Client: The target is a pentapeptide repeat-containing protein from Chloroflexota, possibly just one domain of it: MHETDLRGADLNRAFLFNAYLRKADMRGADLYRTNLSEVDLRGTDLRGVDLREADLDKADLDGVKYNERTRWPQGLVHYFTRALLED

The starting nanobody, numbered sequentially along its chain, is: EVQLVESGGGLVQPGGSLRLSCAASGYTSGLIAMGWYRQAPGKGREFVAAIFLNGRTDYADSVKGRFTISRDNSKNTVYLQMNSLRAEDTAVYYCAAIRSLRGRGGYWGQGTQVTVSS

Co-folded model of the target and the binder:
């Protein structure tokens, strides 16, 4: 569901694999340890979102909004490398 | 649509320092990460350092404490400060950038040679 209002949502440990969240407003959402594999997050507002330990494998983050309070998972380097080298 | 141009490579003695620059131009909005890979003779490209959304950085274990990645205020130029260089750091260093974690969205520079030799 794109353009969905999920501000402050508690999605801790949720399973959102392959979900369609394009342009969602997720400001302040708790995505700690959420499975976001293959999720379409294009244009999503991630300001203040907690993504620590979330699985972002093959997620599409093009155009996301973020700020200094957005907390990213460790190990993003392997996603970066896969995106660059394909396969 | 995105062009990456590296500079700053050269010959340096062990223990020396170099600073690499990578200037991005073209359609640079929406880039989510930029970073550096390197390729030594006869080896594949290996990750060195990256700077991601909101300025988060990651490094290969082999360079932690010696290399620092940074970005200018425009976020179109990325730097790699390389200190305490060793012979095993000798490689062609490539700038890279991506818009998405899905793959096939990456951009590469032409590379700049770094040679560490006495």

Where do they meet?

Consultant: The site combines a largely hydrophobic helical stretch of the target, including Leu76, Phe80 and Leu84, with loops bearing Asp60, Leu61, Asp62 and Tyr66. All three binder CDRs and some framework residues reach it. Every structure and outcome here comes from computation rather than measurement.

Client: For the first round, what's the likely effect of G30A+F52W+S100L?

Consultant: Likely a loss in binding. In the starting binder, Gly30 has no steady contact, Phe52 rests on the target's Leu76, Val77 and Phe80, and Ser100 hydrogen-bonds to its Asp60. The variant cannot be placed reliably, and no single replacement can be blamed.

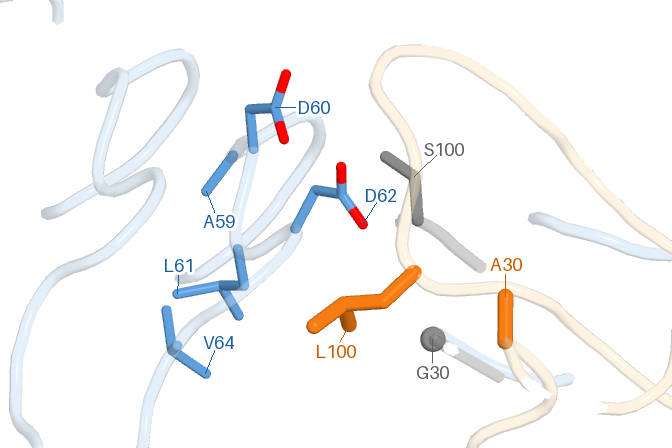
S100L and G30A near the target's Asp60, Leu61 and Asp62, with old side chains gray, new ones orange and target residues blue. Each close-up shows one of several predicted models, with close polar atoms joined by dashes; the text counts only contacts that most of the models share.

Client: Is S100L alone likely to hurt the interaction?

Consultant: Yes, it likely does, and the binding pose is again uncertain. Leucine lacks the hydroxyl that bonds to the target's Asp60, and a greasy side chain probably suits that acidic spot poorly. The starting design remains the current lead.

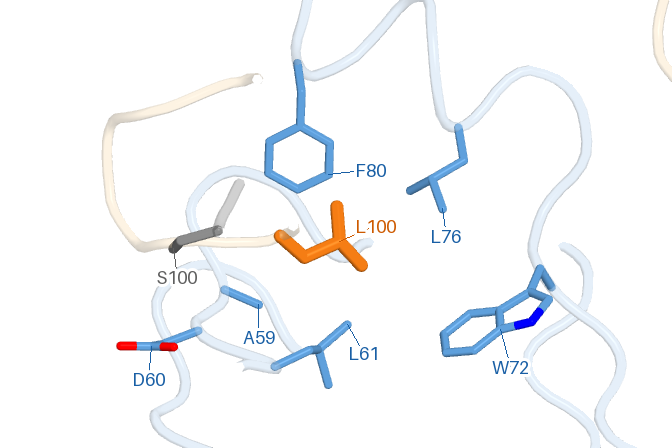
S100L with the target's Ala59, Asp60 and Leu61.

Client: Does I32F improve recognition of the target?

Consultant: Yes, predicted recognition improves. In CDR1, Ile32 touches only the target's Leu61. Phe32 also reaches Val64, Tyr66, Trp72, Leu76 and Phe80, and its backbone hydrogen-bonds to Tyr66. The ring appears to fill a hydrophobic hollow between loops and helix. Binder Gly30 and Leu53 gain backbone hydrogen bonds too, to the target's Gly63 and Tyr66 respectively. This becomes the current lead.

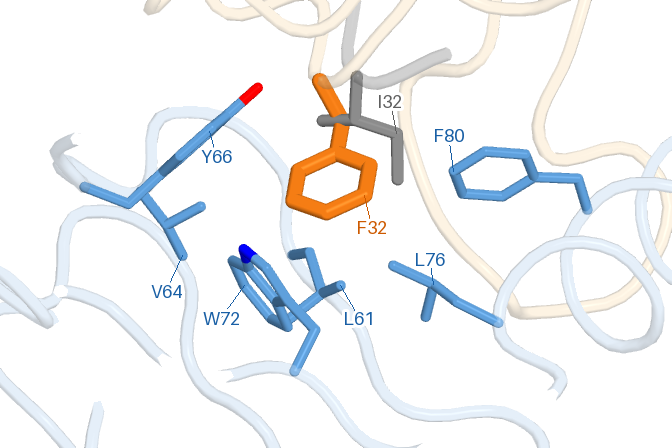
I32F among the target's Leu61, Val64, Tyr66, Trp72, Leu76 and Phe80.

Client: Does L53D make it bind better?

Consultant: No, it is predicted to bind worse. Leu53 in CDR2 lies against the target's Tyr66, whereas the aspartate variant has no dependable pose. A short, charged side chain is probably a poor cover for that ring.

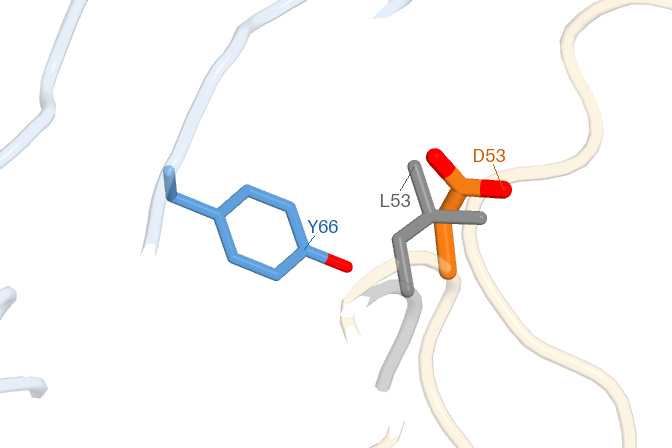
L53D beside the target's Tyr66.

Client: What should I expect from R56F?

Consultant: Likely weaker binding. Arg56 in CDR2 only grazes the target's Trp72, and phenylalanine finds no lasting contact. The ring gains nothing visible, but the contacts don't explain the decline.

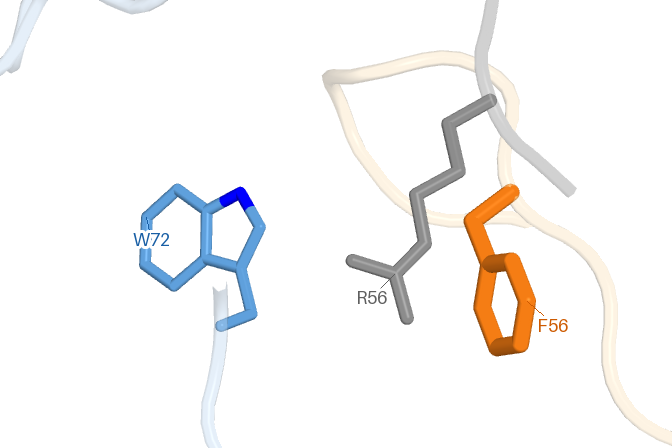
R56F near the target's Trp72.

Client: Would A50E harm the interaction?

Consultant: Yes, the predicted harm is large. Ala50 in CDR2 sits against the target's Phe80, and with glutamate no clear arrangement emerges. Burying a charge against that hydrophobic surface is presumably costly.

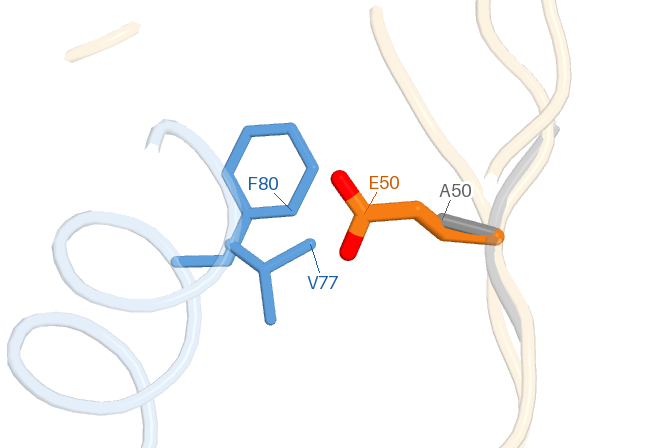
A50E laid onto the earlier pose, with the target's Val77 and Phe80.

Client: Is recognition any better with F32M+F52P+R102H?

Consultant: No, modelled recognition is far worse, with no trustworthy pose. The binder gives up Phe32's ring in the hollow, Phe52's ring against the target's Tyr66, Leu76 and Phe80, and Arg102, which forms a salt bridge with its Asp60. Any of these could matter.

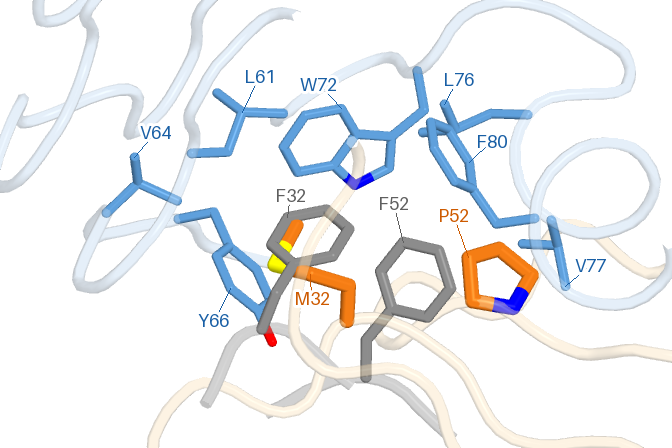
F32M and F52P with the target's Leu61, Tyr66, Trp72, Leu76 and Phe80.

Client: Does binding go up with G30S+F32L+R104L?

Consultant: No, it is expected to fall. In the current lead, Gly30 and Arg104 make backbone hydrogen bonds to the target's Gly63 and Ala83 respectively. The variant's placement is unresolved. Leucine may fill the hollow less well than Phe32, but this round cannot separate the replacements.

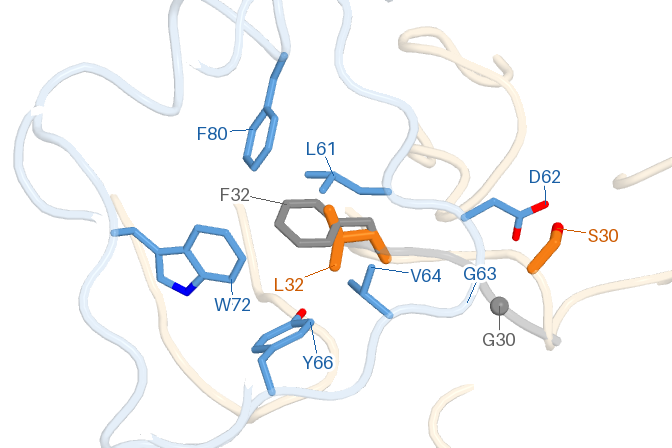
F32L and G30S laid onto the earlier pose, with the target's Leu61, Gly63, Val64 and Tyr66.

Client: What's the likely effect of L53F?

Consultant: Likely a loss in binding. Phe53 keeps leucine's contacts with the target's Tyr66 and adds Trp72. Despite some other gains, binder Gly30 and Phe32 lose their backbone hydrogen bonds, and Phe32 leaves the target's Val64. The bulkier ring may nudge CDR1 out of place.

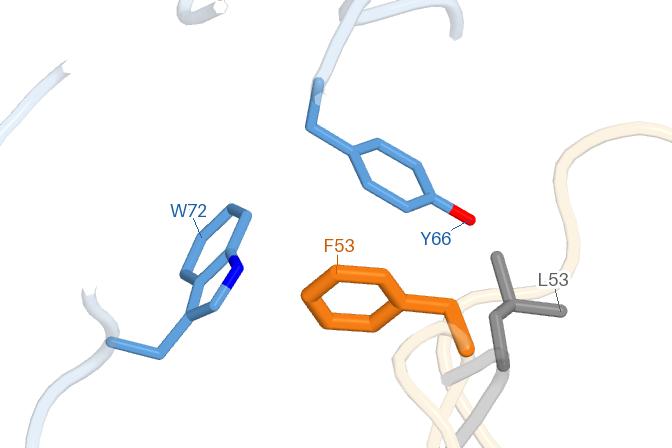
L53F with the target's Tyr66 and Trp72, the old binder laid onto the new pose.

Client: Is L101S likely to hurt?

Consultant: Yes, likely a great deal. Leu101 in CDR3 nestles among the target's Leu56, Lys58, Leu61, Tyr79 and Phe80, with a backbone hydrogen bond to Ala59. The serine variant has no convincing pose, plausibly because a small polar side chain leaves that pocket empty.

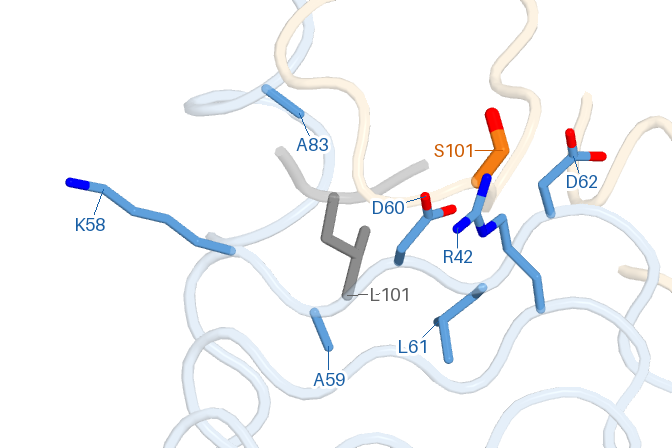
L101S laid onto the earlier pose, near the target's Lys58, Ala59 and Leu61.

Client: Does G103P confer better recognition?

Consultant: Yes, the predictions say it does. Gly103 merely brushes the target's Ala83 and Glu86, while Pro103 leans on its Lys58. Binder Arg102 gives up its own Lys58 contact and a hydrogen bond to the backbone of the target's Glu38. Proline may compensate by stiffening CDR3 in a useful shape. This is now the current lead.

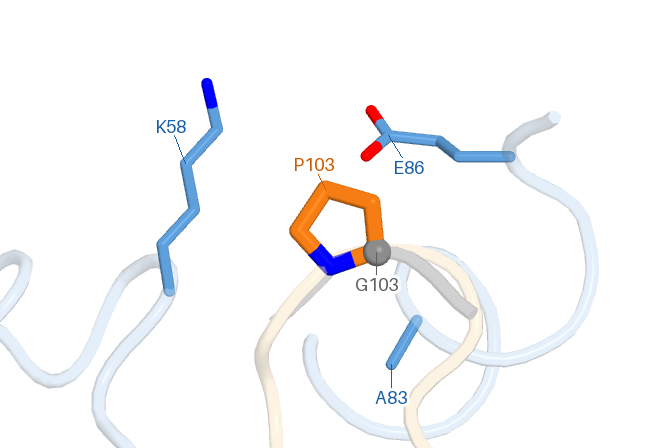
G103P with the target's Lys58, Ala83 and Glu86.

Client: Does R56D strengthen binding?

Consultant: No, predicted binding weakens. Arg56 skims the target's Trp72 and Leu76, and aspartate holds no steady contact. Binder Gly30, Phe32 and Phe52 also lose contact with the target's Gly63, Val64 and Tyr66 respectively. Since phenylalanine also fares worse here, arginine's charge may help indirectly near this acidic target.

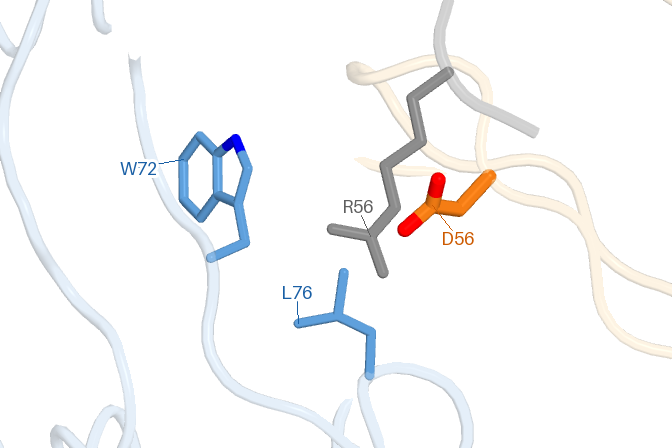
R56D near the target's Trp72 and Leu76.

Client: What is S29D+A33G+A50F likely to do?

Consultant: It likely brings a gain in binding. Asp29, like serine before it, hardly touches the target's Asp62. Phe50 lies on the target's Phe80, while Gly33 and Phe52 no longer do. Removing Ala33's methyl may make room for the new ring, though this round alone cannot assign credit. All three enter the current lead.

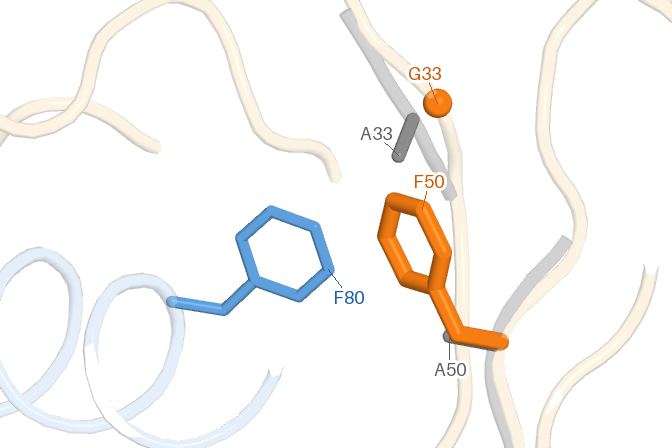
A50F and A33G beside the target's Phe80.

Client: Would F52M+R56W+L101Y damage the interaction?

Consultant: Yes, severely, according to the predictions. Met52 trades the target's Tyr66 for Trp72, and Trp56 reaches its Trp72 and Val77. Tyr101 loses the target's Leu61 and the backbone bond to Ala59, and binder Gly30 and Tyr37 each lose a hydrogen bond. Tyrosine may be too large for the pocket, but its share of the loss is unknown.

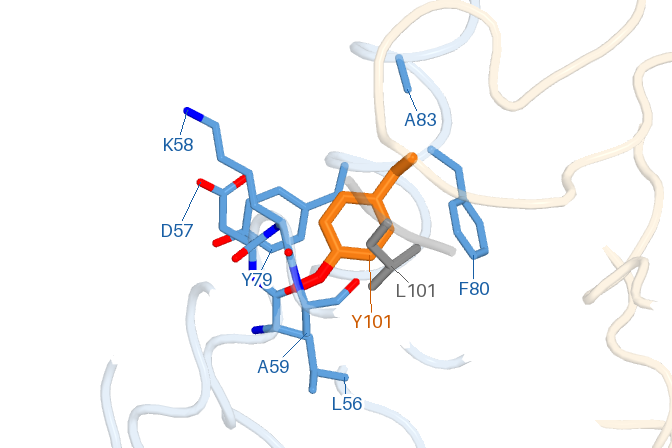
L101Y among the target's Leu56, Lys58, Ala59, Tyr79 and Phe80.

Client: Does F50D improve recognition?

Consultant: No, computed recognition drops sharply. Asp50 still touches the target's Phe80, but binder Phe32 and Leu101 lose their hold on that ring, even as Phe52 regains it. As with glutamate, an acid seems to disturb this hydrophobic center.

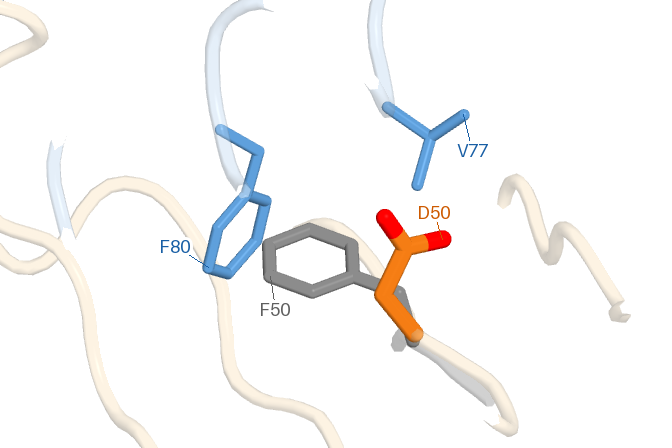
F50D with the target's Val77 and Phe80.

Client: Does going back with F50A make it bind better?

Consultant: No, it is predicted to bind worse. Alanine still contacts the target's Phe80, and binder Tyr37 and Phe52 move onto that ring, but Gly30 and Phe32 lose their backbone hydrogen bonds. This isolates a benefit from Phe50, at least with Gly33 present. Its bulk probably keeps the binder well seated.

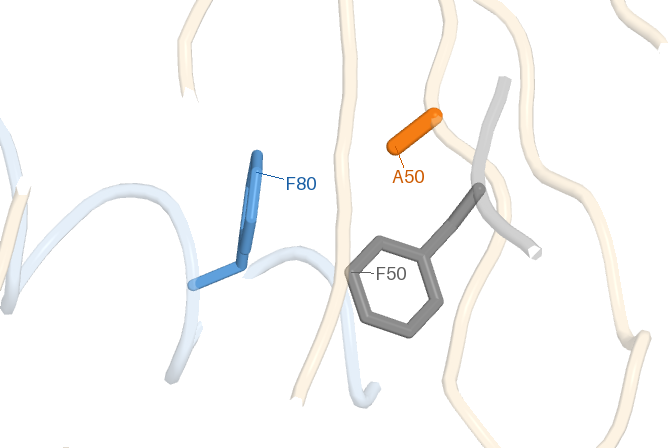
F50A against the target's Phe80.

Client: And the likely effect of F52H?

Consultant: Likely a large loss in binding. Phe52 lies against the target's Tyr66 and Leu76, while His52 keeps Leu76 and swaps Tyr66 for Phe80. The smaller, more polar ring probably suits this hydrophobic patch less well.

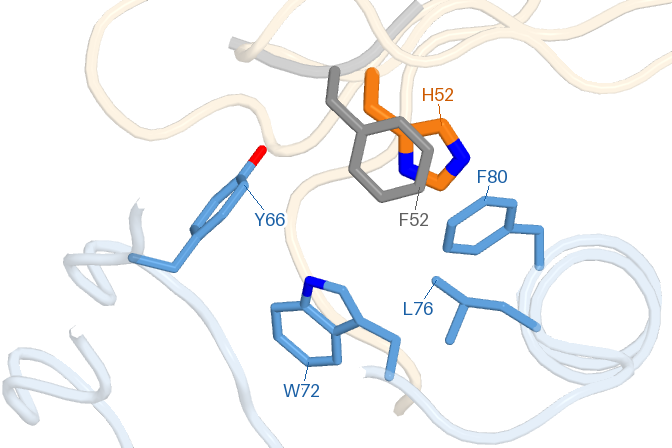
F52H with the target's Tyr66, Trp72, Leu76 and Phe80.

Client: Which design comes out best overall?

Consultant: The one carrying S29D+I32F+A33G+A50F+G103P. It is predicted to bind far better than the start, with a confidently modelled interface. Its sequence is: EVQLVESGGGLVQPGGSLRLSCAASGYTDGLFGMGWYRQAPGKGREFVAFIFLNGRTDYADSVKGRFTISRDNSKNTVYLQMNSLRAEDTAVYYCAAIRSLRPRGGYWGQGTQVTVSS

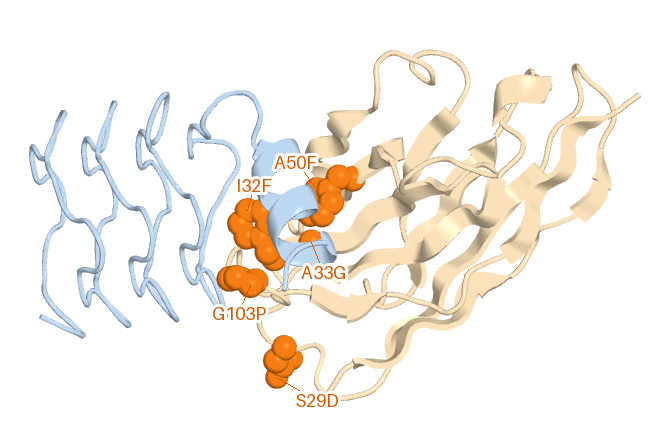
The final complex, with the target pale blue, the binder pale orange and side chains that differ from the start as orange spheres.

Client: So what does this target want from a binder?

Consultant: The predictions favor hydrophobic side chains of the right size around the target's Phe80. On the binder, that means phenylalanine at 32 for the hollow, phenylalanine at 50 (tested alongside Gly33), phenylalanine at 52 against the target's Tyr66 and Leu76, and leucine at 101 for the pocket by its Tyr79. Binder position 53 does better with leucine than with an acid or a larger ring.

At the edge, they favor binder Ser100 beside the target's Asp60, Pro103 against its Lys58, and keeping Arg56. Binder Arg99 and Arg102 form modelled salt bridges with the target's Asp62 and Asp60, while Tyr37, Ile98 and Trp108 cover its Leu84, though none of these is tested alone.

The predictions argue against acids at binder position 50, polar replacements at 52 or 101, and leucine at 100. They also caution against gaining a local contact at the cost of CDR1's backbone hydrogen bonds to the target.